A tryptophan on a helix of bacterial ribonuclease 3, the enzyme that cleaves double-stranded RNA, was the landmark of the site approached by a 63-residue helical minibinder. All structures here were computed, and the effect of each substitution was inferred from those predictions rather than measured.

Target sequence: MINFPVWVIGLNSIMNSNQIEQIESILGHTFKDKALIKIALTHRSAKGENNERLEFLGDGILNFIVAELLYVRFQQLSEGDLSRLRSQLVKESTLCDIAKNLTIGDFLLLGEGELKSAGWRRPSILADSLEAIIAAIYLDDGIGKVKSFIERRFNEHIITIDPNKIHKDDKSLLQEFLQGKKIAIPEYTVIEIEGEPHAQVFEVKCRIPKLNIEKIGKGPSRKIAEQNAANLALIYLGKISGS

Starting binder: QQRPPTPAERIEIIGKIQSFTKILIEVLEELRAETDSELRAEKARFARIVARHIQLFLDLLAQ

Backbone model:
């Protein structure tokens, strides 16, 4: 039987009460079970009980709550658009930005090698710790508290999302695929514009004559309608998933 | 609530403190030589994080 040394077992209790109060103030949540926040801040390099299981749970909670927020906020966006926005909000770079704003790196417990290699600034470590903290808040005080935390910390990222930027990748992907096959880039034609000038609906046809493909995308601008048409063409070609 | 470390565990903890102390000394040498204010602030932040780890291991020895 392998026994862990006392210092391995004790690392999860390394924060004194003052340091716990500091991170609680930064997070806006006072933990009833202090072990949860200590574990959430413990990287696997430090030995002992670490944040990997909390990160797993936090990923699920984050995706659910962000999906709900997007569903409520963007009532006229398609499932595909909502899925792309959710992916943008929960990706490593976004989580890293939020973790840096919270100064989570100052509170991490890292092993010697990770500390020397600047693990306290590493995007993956910071993002994983934020997901673990999300799980810790959930386990400590339930879905309502963690939803409030996510709303507060992600609000700026949600309000600054530009749907046009999300969709430009589909046009670029389709162009790359066609160029790799030595096929001409798609033709995009506006076939209809409906509604008042401040609430227009554009219909755009994406045409690939060599492959006999025509897909019609709709959106509140020409750019969005073009991206949606390209999205449908990529789905048809089996290059991305339709759901 | 945690039991005191055994004599063998104390030797291990002291070894960890010595390792982190070497890291702290290295960053302090870099601070002495650093002329850029932003890099100096980053190295000071790193030094504080290392010192925090040293303090935590010292707390284990005090049990």
């Amino acid at each position: 039987m392998i026994n862990f040394p006392v210092w391995v077992i004790g690392l999860n209790s390394i924060m004194n009460s003052n340091q716990i109060e500091q991170i609680e103030s930064i997070l806006g949540h006072t933990f009833k079970d202090k072990a949860l926040i200590k574990i959430a801040l413990t990287h696997r390099s430090a030995k002992g009980e670490n944040n990997e299981r909390l990160e797993f749970l936090g990923d699920g909670i984050l995706n659910f709550i962000v999906a709900e927020l997007l569903y409520v906020r963007f009532q006229q966006l398609s499932e595909g658009d909502l899925s792309r926005l959710r992916s943008q909000l929960v990706k490593e770079s976004t989580l890293c930005d939020i973790a840096k704003n919270l100064t989570i790196g100052d509170f991490l417990l890292l092993g010697e090698g990770e500390l020397k290699s600047a693990g306290w600034r590493r995007p993956s470590i910071l993002a994983d710790s934020l997901e673990a903290i999300i799980a810790a808040i959930y386990l400590d005080d339930g879905i309502g508290k963690v939803k409030s935390f996510i709303e507060r910390r992600f609000n700026e990222h949600i309000i600054t999302i530009d749907p046009n930027k999300i969709h430009k990748d589909d046009k670029s992907l389709l162009q790359e695929f066609l160029q790799g096959k030595k096929i001409a880039i798609p033709e995009y034609t506006v076939i209809e514009i409906e509604g008042e000038p401040h609430a227009q609906v554009f219909e755009v046809k994406c045409r690939i004559p060599k492959l006999n493909i025509e897909k019609i995308g709709k959106g509140p601008s020409r750019k969005i309608a073009e991206q949606n048409a390209a999205n449908l063409a990529l789905i048809y070609l089996g290059k991305i998933s339709g759901s | 609530q945690q039991r005191p470390p055994t004599p063998a565990e104390r030797i291990e903890i002291i070894g960890k403190i010595q390792s982190f102390t070497k890291i702290l000394i290295e960053v302090l040498e870099e601070l002495r030589a650093e002329t850029d204010s932003e890099l100096r602030a980053e190295k000071a932040r790193f030094a504080r994080i290392v010192a925090r780890h040293i303090q935590l291991f010292l707390d284990l020895l005090a049990q």

On the binder's second helix, R45, F46 and I49 gathered around that tryptophan, W120, while F46, V50 and H53 met target L115. The first helix lay against target W7, E112, L115 and K116. Each candidate was built on the best design so far, called the template.

The first candidate changed E to R at position 12, K to E at 16 and R to S at 45, and was predicted to be a poorer binder than the template. Binder E12 and K16 had contacted target W7, and R45 had formed a salt bridge with target D106. Serine cannot keep that charge pair, a plausible cost, but no reliable pose emerged to separate the three effects.

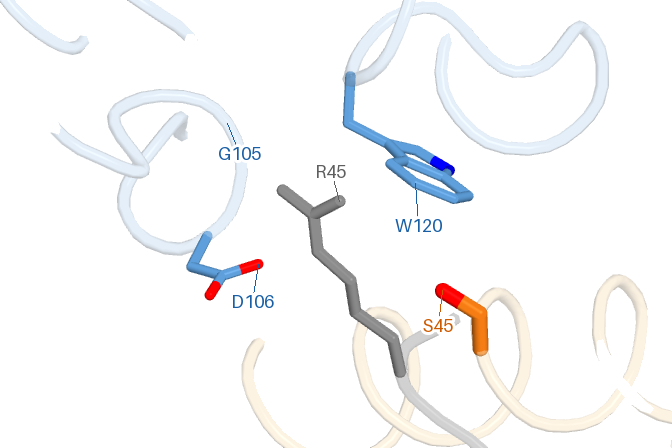
R to S at position 45, with the old side chain gray, the new one orange, and target G105, D106 and W120 blue. Each close-up shows one of several predicted models, with close polar atoms joined by dashes; the text goes by what most predictions agree on, which may be fewer bonds.

Following S to T at position 19, I to V at 49 and H to Q at 53, predicted binding was reduced. Binder S19 had only grazed target E112, but I49 had rested on D106 and W120, and H53 had touched L109 and L115 while hydrogen-bonding to the L110 backbone. The candidate's placement was uncertain, so lost packing was only a possible cause.

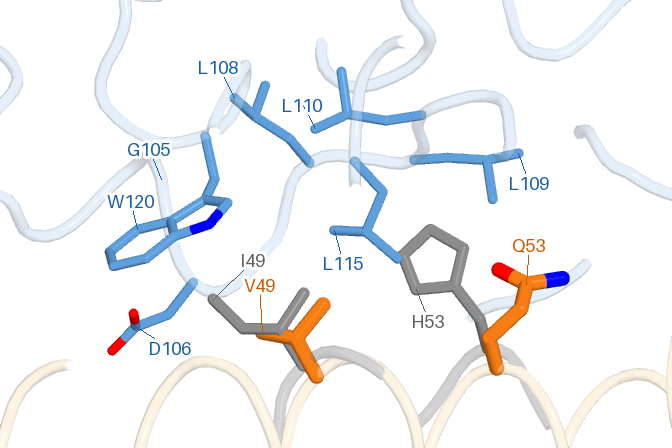
H to Q at 53 and I to V at 49, laid onto the template's pose beside target D106, L110, L115 and W120.

The pairing of I to M at position 23 with H to Y at 53 was worth a look, because it improved modelled binding. The methionine lay against target L115 and K116, where isoleucine had met E112 and K116. The tyrosine kept the L115 contact and hydrogen-bonded to the target backbone at L108 as well as L110. Its longer reach may have helped, though neither substitution was tested alone. Binder V50 lost touch with L115, but this candidate became the template.

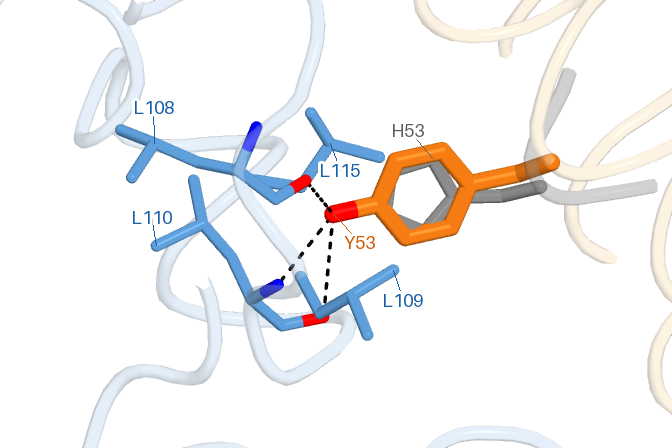
H to Y at position 53, among target L108, L109, L110 and L115.

With F to V at position 46, the binder was expected to hold the target far less tightly than the template did. The phenylalanine had spanned target L115 and W120. Valine gave no dependable pose, and was probably too short to bridge them despite being hydrophobic.

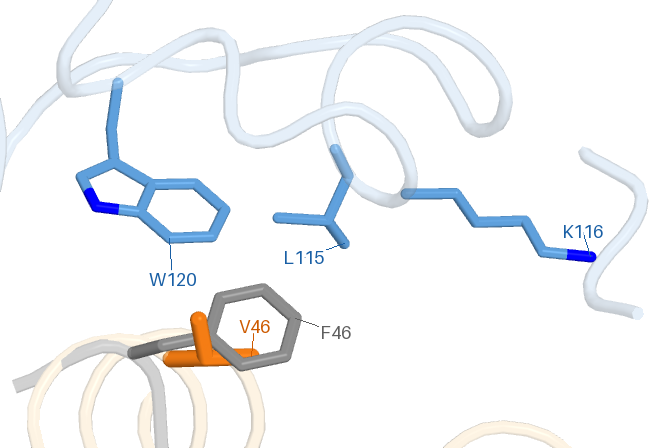
F to V at position 46, near target L115, K116 and W120.

The candidate with L to I at position 56 showed poorer predicted binding. Leucine had leaned on target L11, and its isomer could not be placed with confidence. Since size was unchanged, branching next to the backbone may have made an awkward fit.

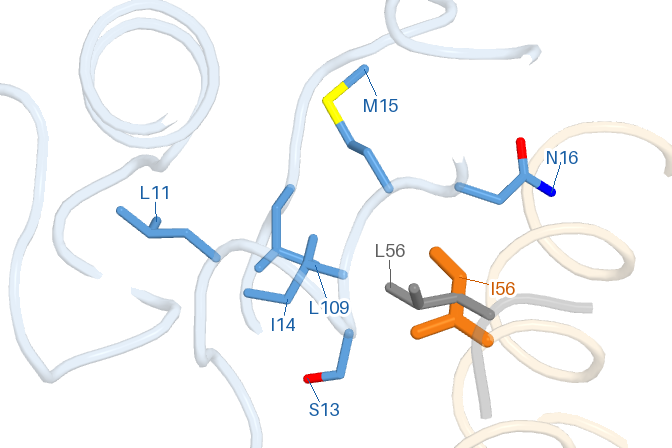
L to I at position 56, facing target L11, S13, I14 and N16.

Relative to the template, R to F at position 52 with L to F at 56 made a much poorer binder in the prediction. Binder R52 had hydrogen-bonded to the backbone of target D106, which a phenylalanine side chain cannot do, and a ring at 56 may have crowded target L11. Without a trustworthy structure, both ideas remained conjecture.

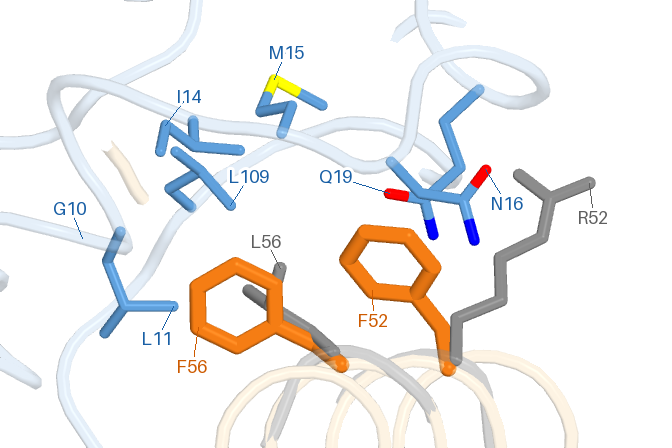
R to F at 52 and L to F at 56, overlaid on the template's pose near target L11, I14 and Q19.

After M to E at position 23 and L to V at 56, computed binding fell, and the pose was unresolved. Glutamate put a charge where methionine had covered target L115 and K116, while valine repeated the early branching of isoleucine opposite target L11. Either could have been responsible.

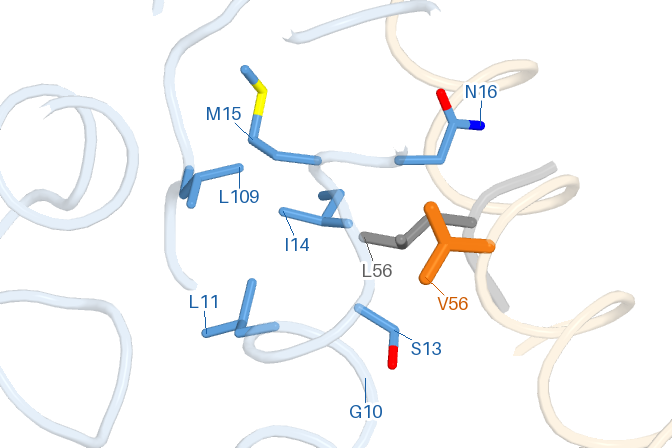
L to V at position 56, with target L11, S13, I14 and N16.

E to D at position 42 merited a look, because it hardly moved predicted binding. The shorter acid kept the salt bridge to target R121, suggesting that either length served. Elsewhere, binder L60 gained a contact with target G10 and F57 lost one with L11. The template was retained.

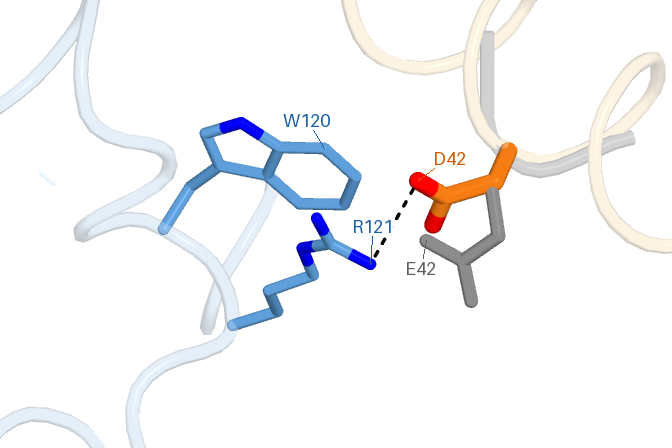
E to D at position 42, beside target W120 and R121.

The candidate with R to M at position 3 and F to M at 57 was expected to bind less tightly than the template. Binder R3 had reached target V6 from a loop, and F57 had nestled against W7 and L11. A flexible chain may have covered that nonpolar patch less well than a ring, but no firm pose was available to check.

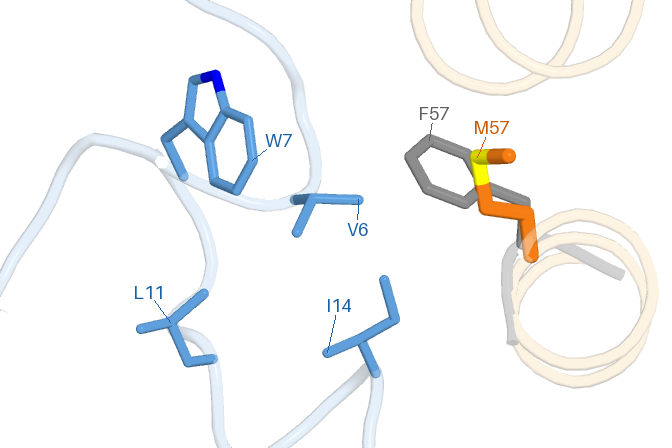
F to M at position 57, near target V6, W7, L11 and I14.

Combining S to M at position 19, Y to L at 53 and L to T at 60 gave much poorer predicted binding and no credible placement. These substitutions removed the hydroxyl by which binder S19 bonded to target E112, the tyrosine that engaged the L108 and L110 backbone, and a leucine that touched W7. Lost hydrogen bonds probably contributed.

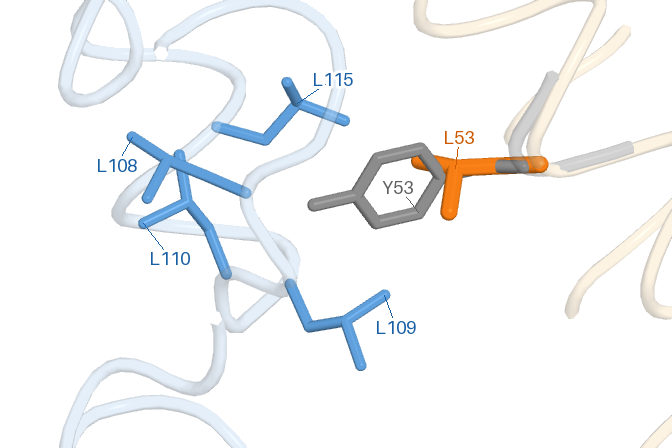
Y to L at position 53, set onto the template's pose against target L108, L109, L110 and L115.

Compared with the template, F to H at position 46 made a better predicted binder. Phenylalanine had offered only packing against target L115 and W120. Histidine stayed on W120, reached A118 and hydrogen-bonded to the L115 backbone. Taken with the valine result, this suggested that the position suited a flat ring, preferably with a polar edge. Binder E26 also gained a salt bridge to target K116, M23 met E112 and V50 returned to L115, while E9 and E12 lost their hydrogen bonds to V6 and W7. The substitution was carried forward.

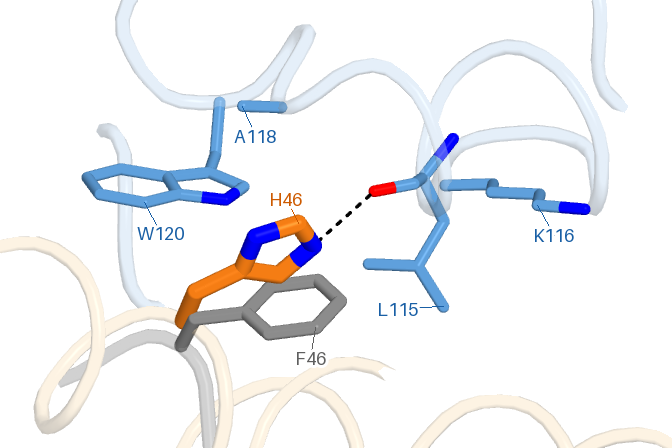
F to H at position 46, among target L115, K116, A118 and W120.

Following E to L at position 9, E to Q at 12 and F to H at 57, modelled binding was essentially unaltered. Binder positions 9 and 12 still touched target W7, so their charges seemed dispensable. Position 9 let go of target P5, and position 57 kept I14 but left L11. None of the three was adopted.

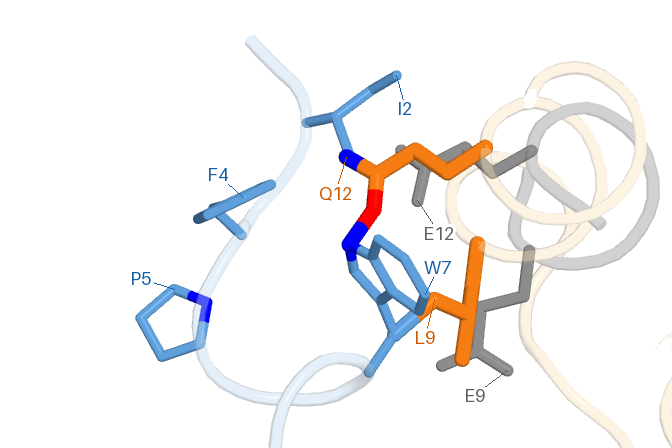
E to Q at 12 and E to L at 9, by target I2, F4, P5 and W7.

The set of S to N at position 19, R to Y at 52 and Y to I at 53 deserved a look, because it severely impaired predicted binding. The outgoing residues had all made hydrogen bonds, to target E112 and the backbone of D106, L108 and L110. The new arrangement was uncertain, but isoleucine at 53, like leucine earlier, had no polar group to offer that backbone.

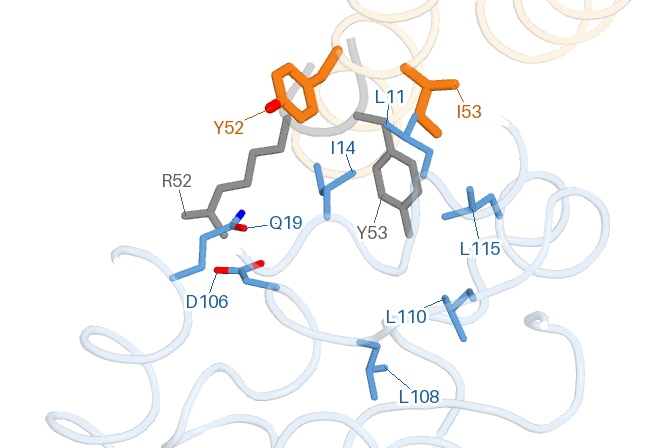
Y to I at 53 and R to Y at 52, with target Q19, D106, L108, L110 and L115.

With E to D at position 42, Y to R at 53 and L to Q at 56, the binder was expected to bind less tightly than the template. Aspartate formed a salt bridge with target R121, and glutamine added a hydrogen bond to Q19. Arginine kept tyrosine's contacts with target L110 and L115 and touched I14, but missed the L108 backbone. That loss, along with binder L60 leaving I14, may have outweighed the gains.

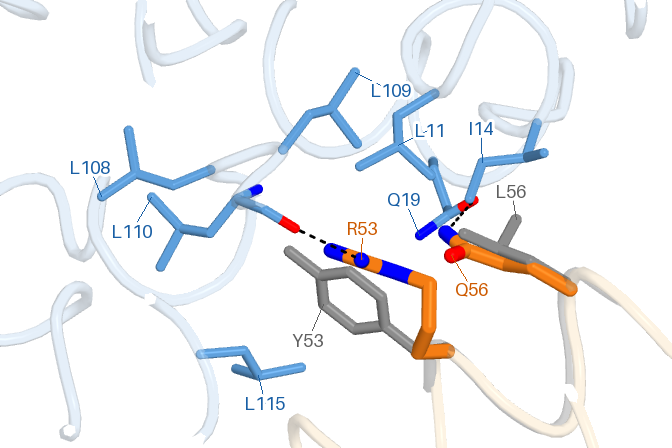
Y to R at 53 and L to Q at 56, near target I14, Q19, L108, L110 and L115.

The candidate with L to E at position 39, E to M at 42 and L to G at 56 showed far better predicted binding and became the template. Position 39, previously without a steady partner, formed a salt bridge with target R121. Methionine settled onto W120 and R121, which glutamate had merely brushed. Glycine gave up leucine's packing against target I14 and Q19, perhaps making room, since binder Y53 now reached I14. Binder R3 and E9 gained target W7 and I9 respectively, while E12 left W7. No single substitution could be credited.

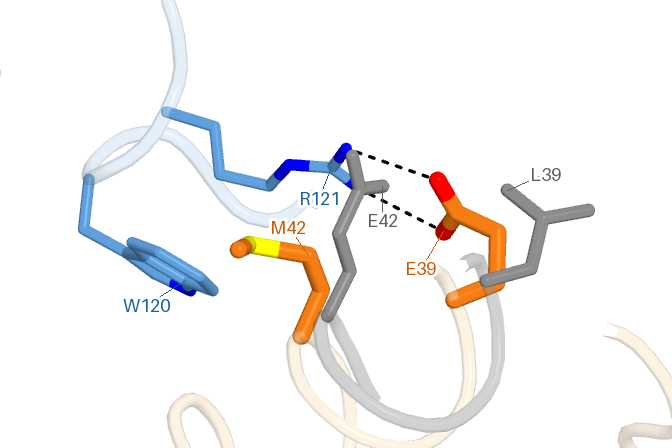
E to M at 42 and L to E at 39, beside target W120 and R121.

Relative to that template, K to H at position 16, F to L at 20 and L to I at 60 made a roughly equivalent binder in the prediction. Histidine met target W7 where lysine had skimmed I9, and isoleucine added I14 to an S13 contact. Leucine, however, lost most of phenylalanine's hold on target E112 and L115, and binder R3 and E9 lost their new contacts. Gains and losses may have cancelled, and the template stood.

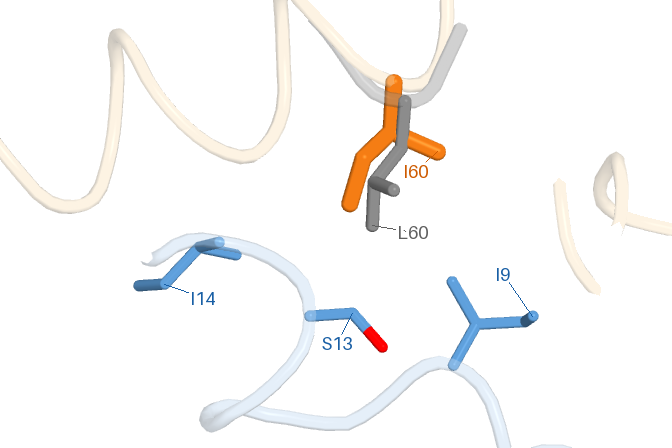
L to I at position 60, with target I9, S13 and I14.

The best design overall carried M23, E39, M42, H46, Y53 and G56, and was predicted to bind far better than the starting binder, with a confidently modelled interface.

Final binder: QQRPPTPAERIEIIGKIQSFTKMLIEVLEELRAETDSEERAMKARHARIVARYIQGFLDLLAQ

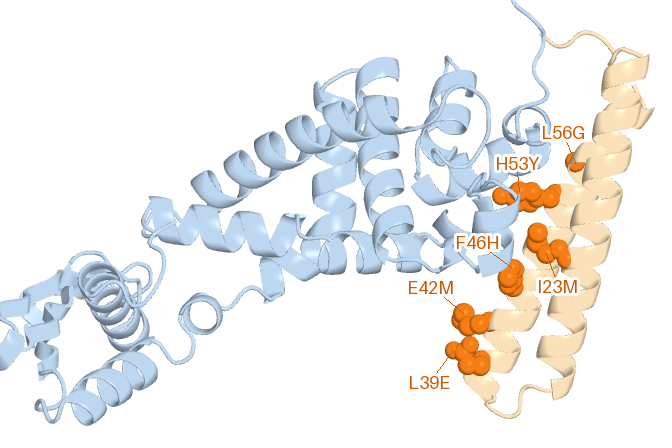
The whole final complex, with the target pale blue, the binder pale orange and the side chains that differ from the start as orange spheres.

The predictions favored a binder centered on target L115 and W120, with rings that could both pack and hydrogen-bond to the target backbone. Histidine at binder position 46 had the cleanest support, and tyrosine at 53 had consistent support from combined substitutions. Around them, the preferred design placed methionine at 23 and 42 and nonpolar side chains at 49 and 50, with F57 on target I9, L11 and I14. Complementary charges completed the interface: binder E26 with target K116, E39 with R121, and R45 and R48 with D106.

The predictions disfavored a small aliphatic residue at 46 and isoleucine at 56, where the best design had no side chain at all. Every candidate that gave up R45, R52 or Y53 also fared worse, though always alongside other changes. Binder positions 9, 12, 16, 20 and 60 each tolerated a replacement in at least one combination, and appeared to offer more freedom.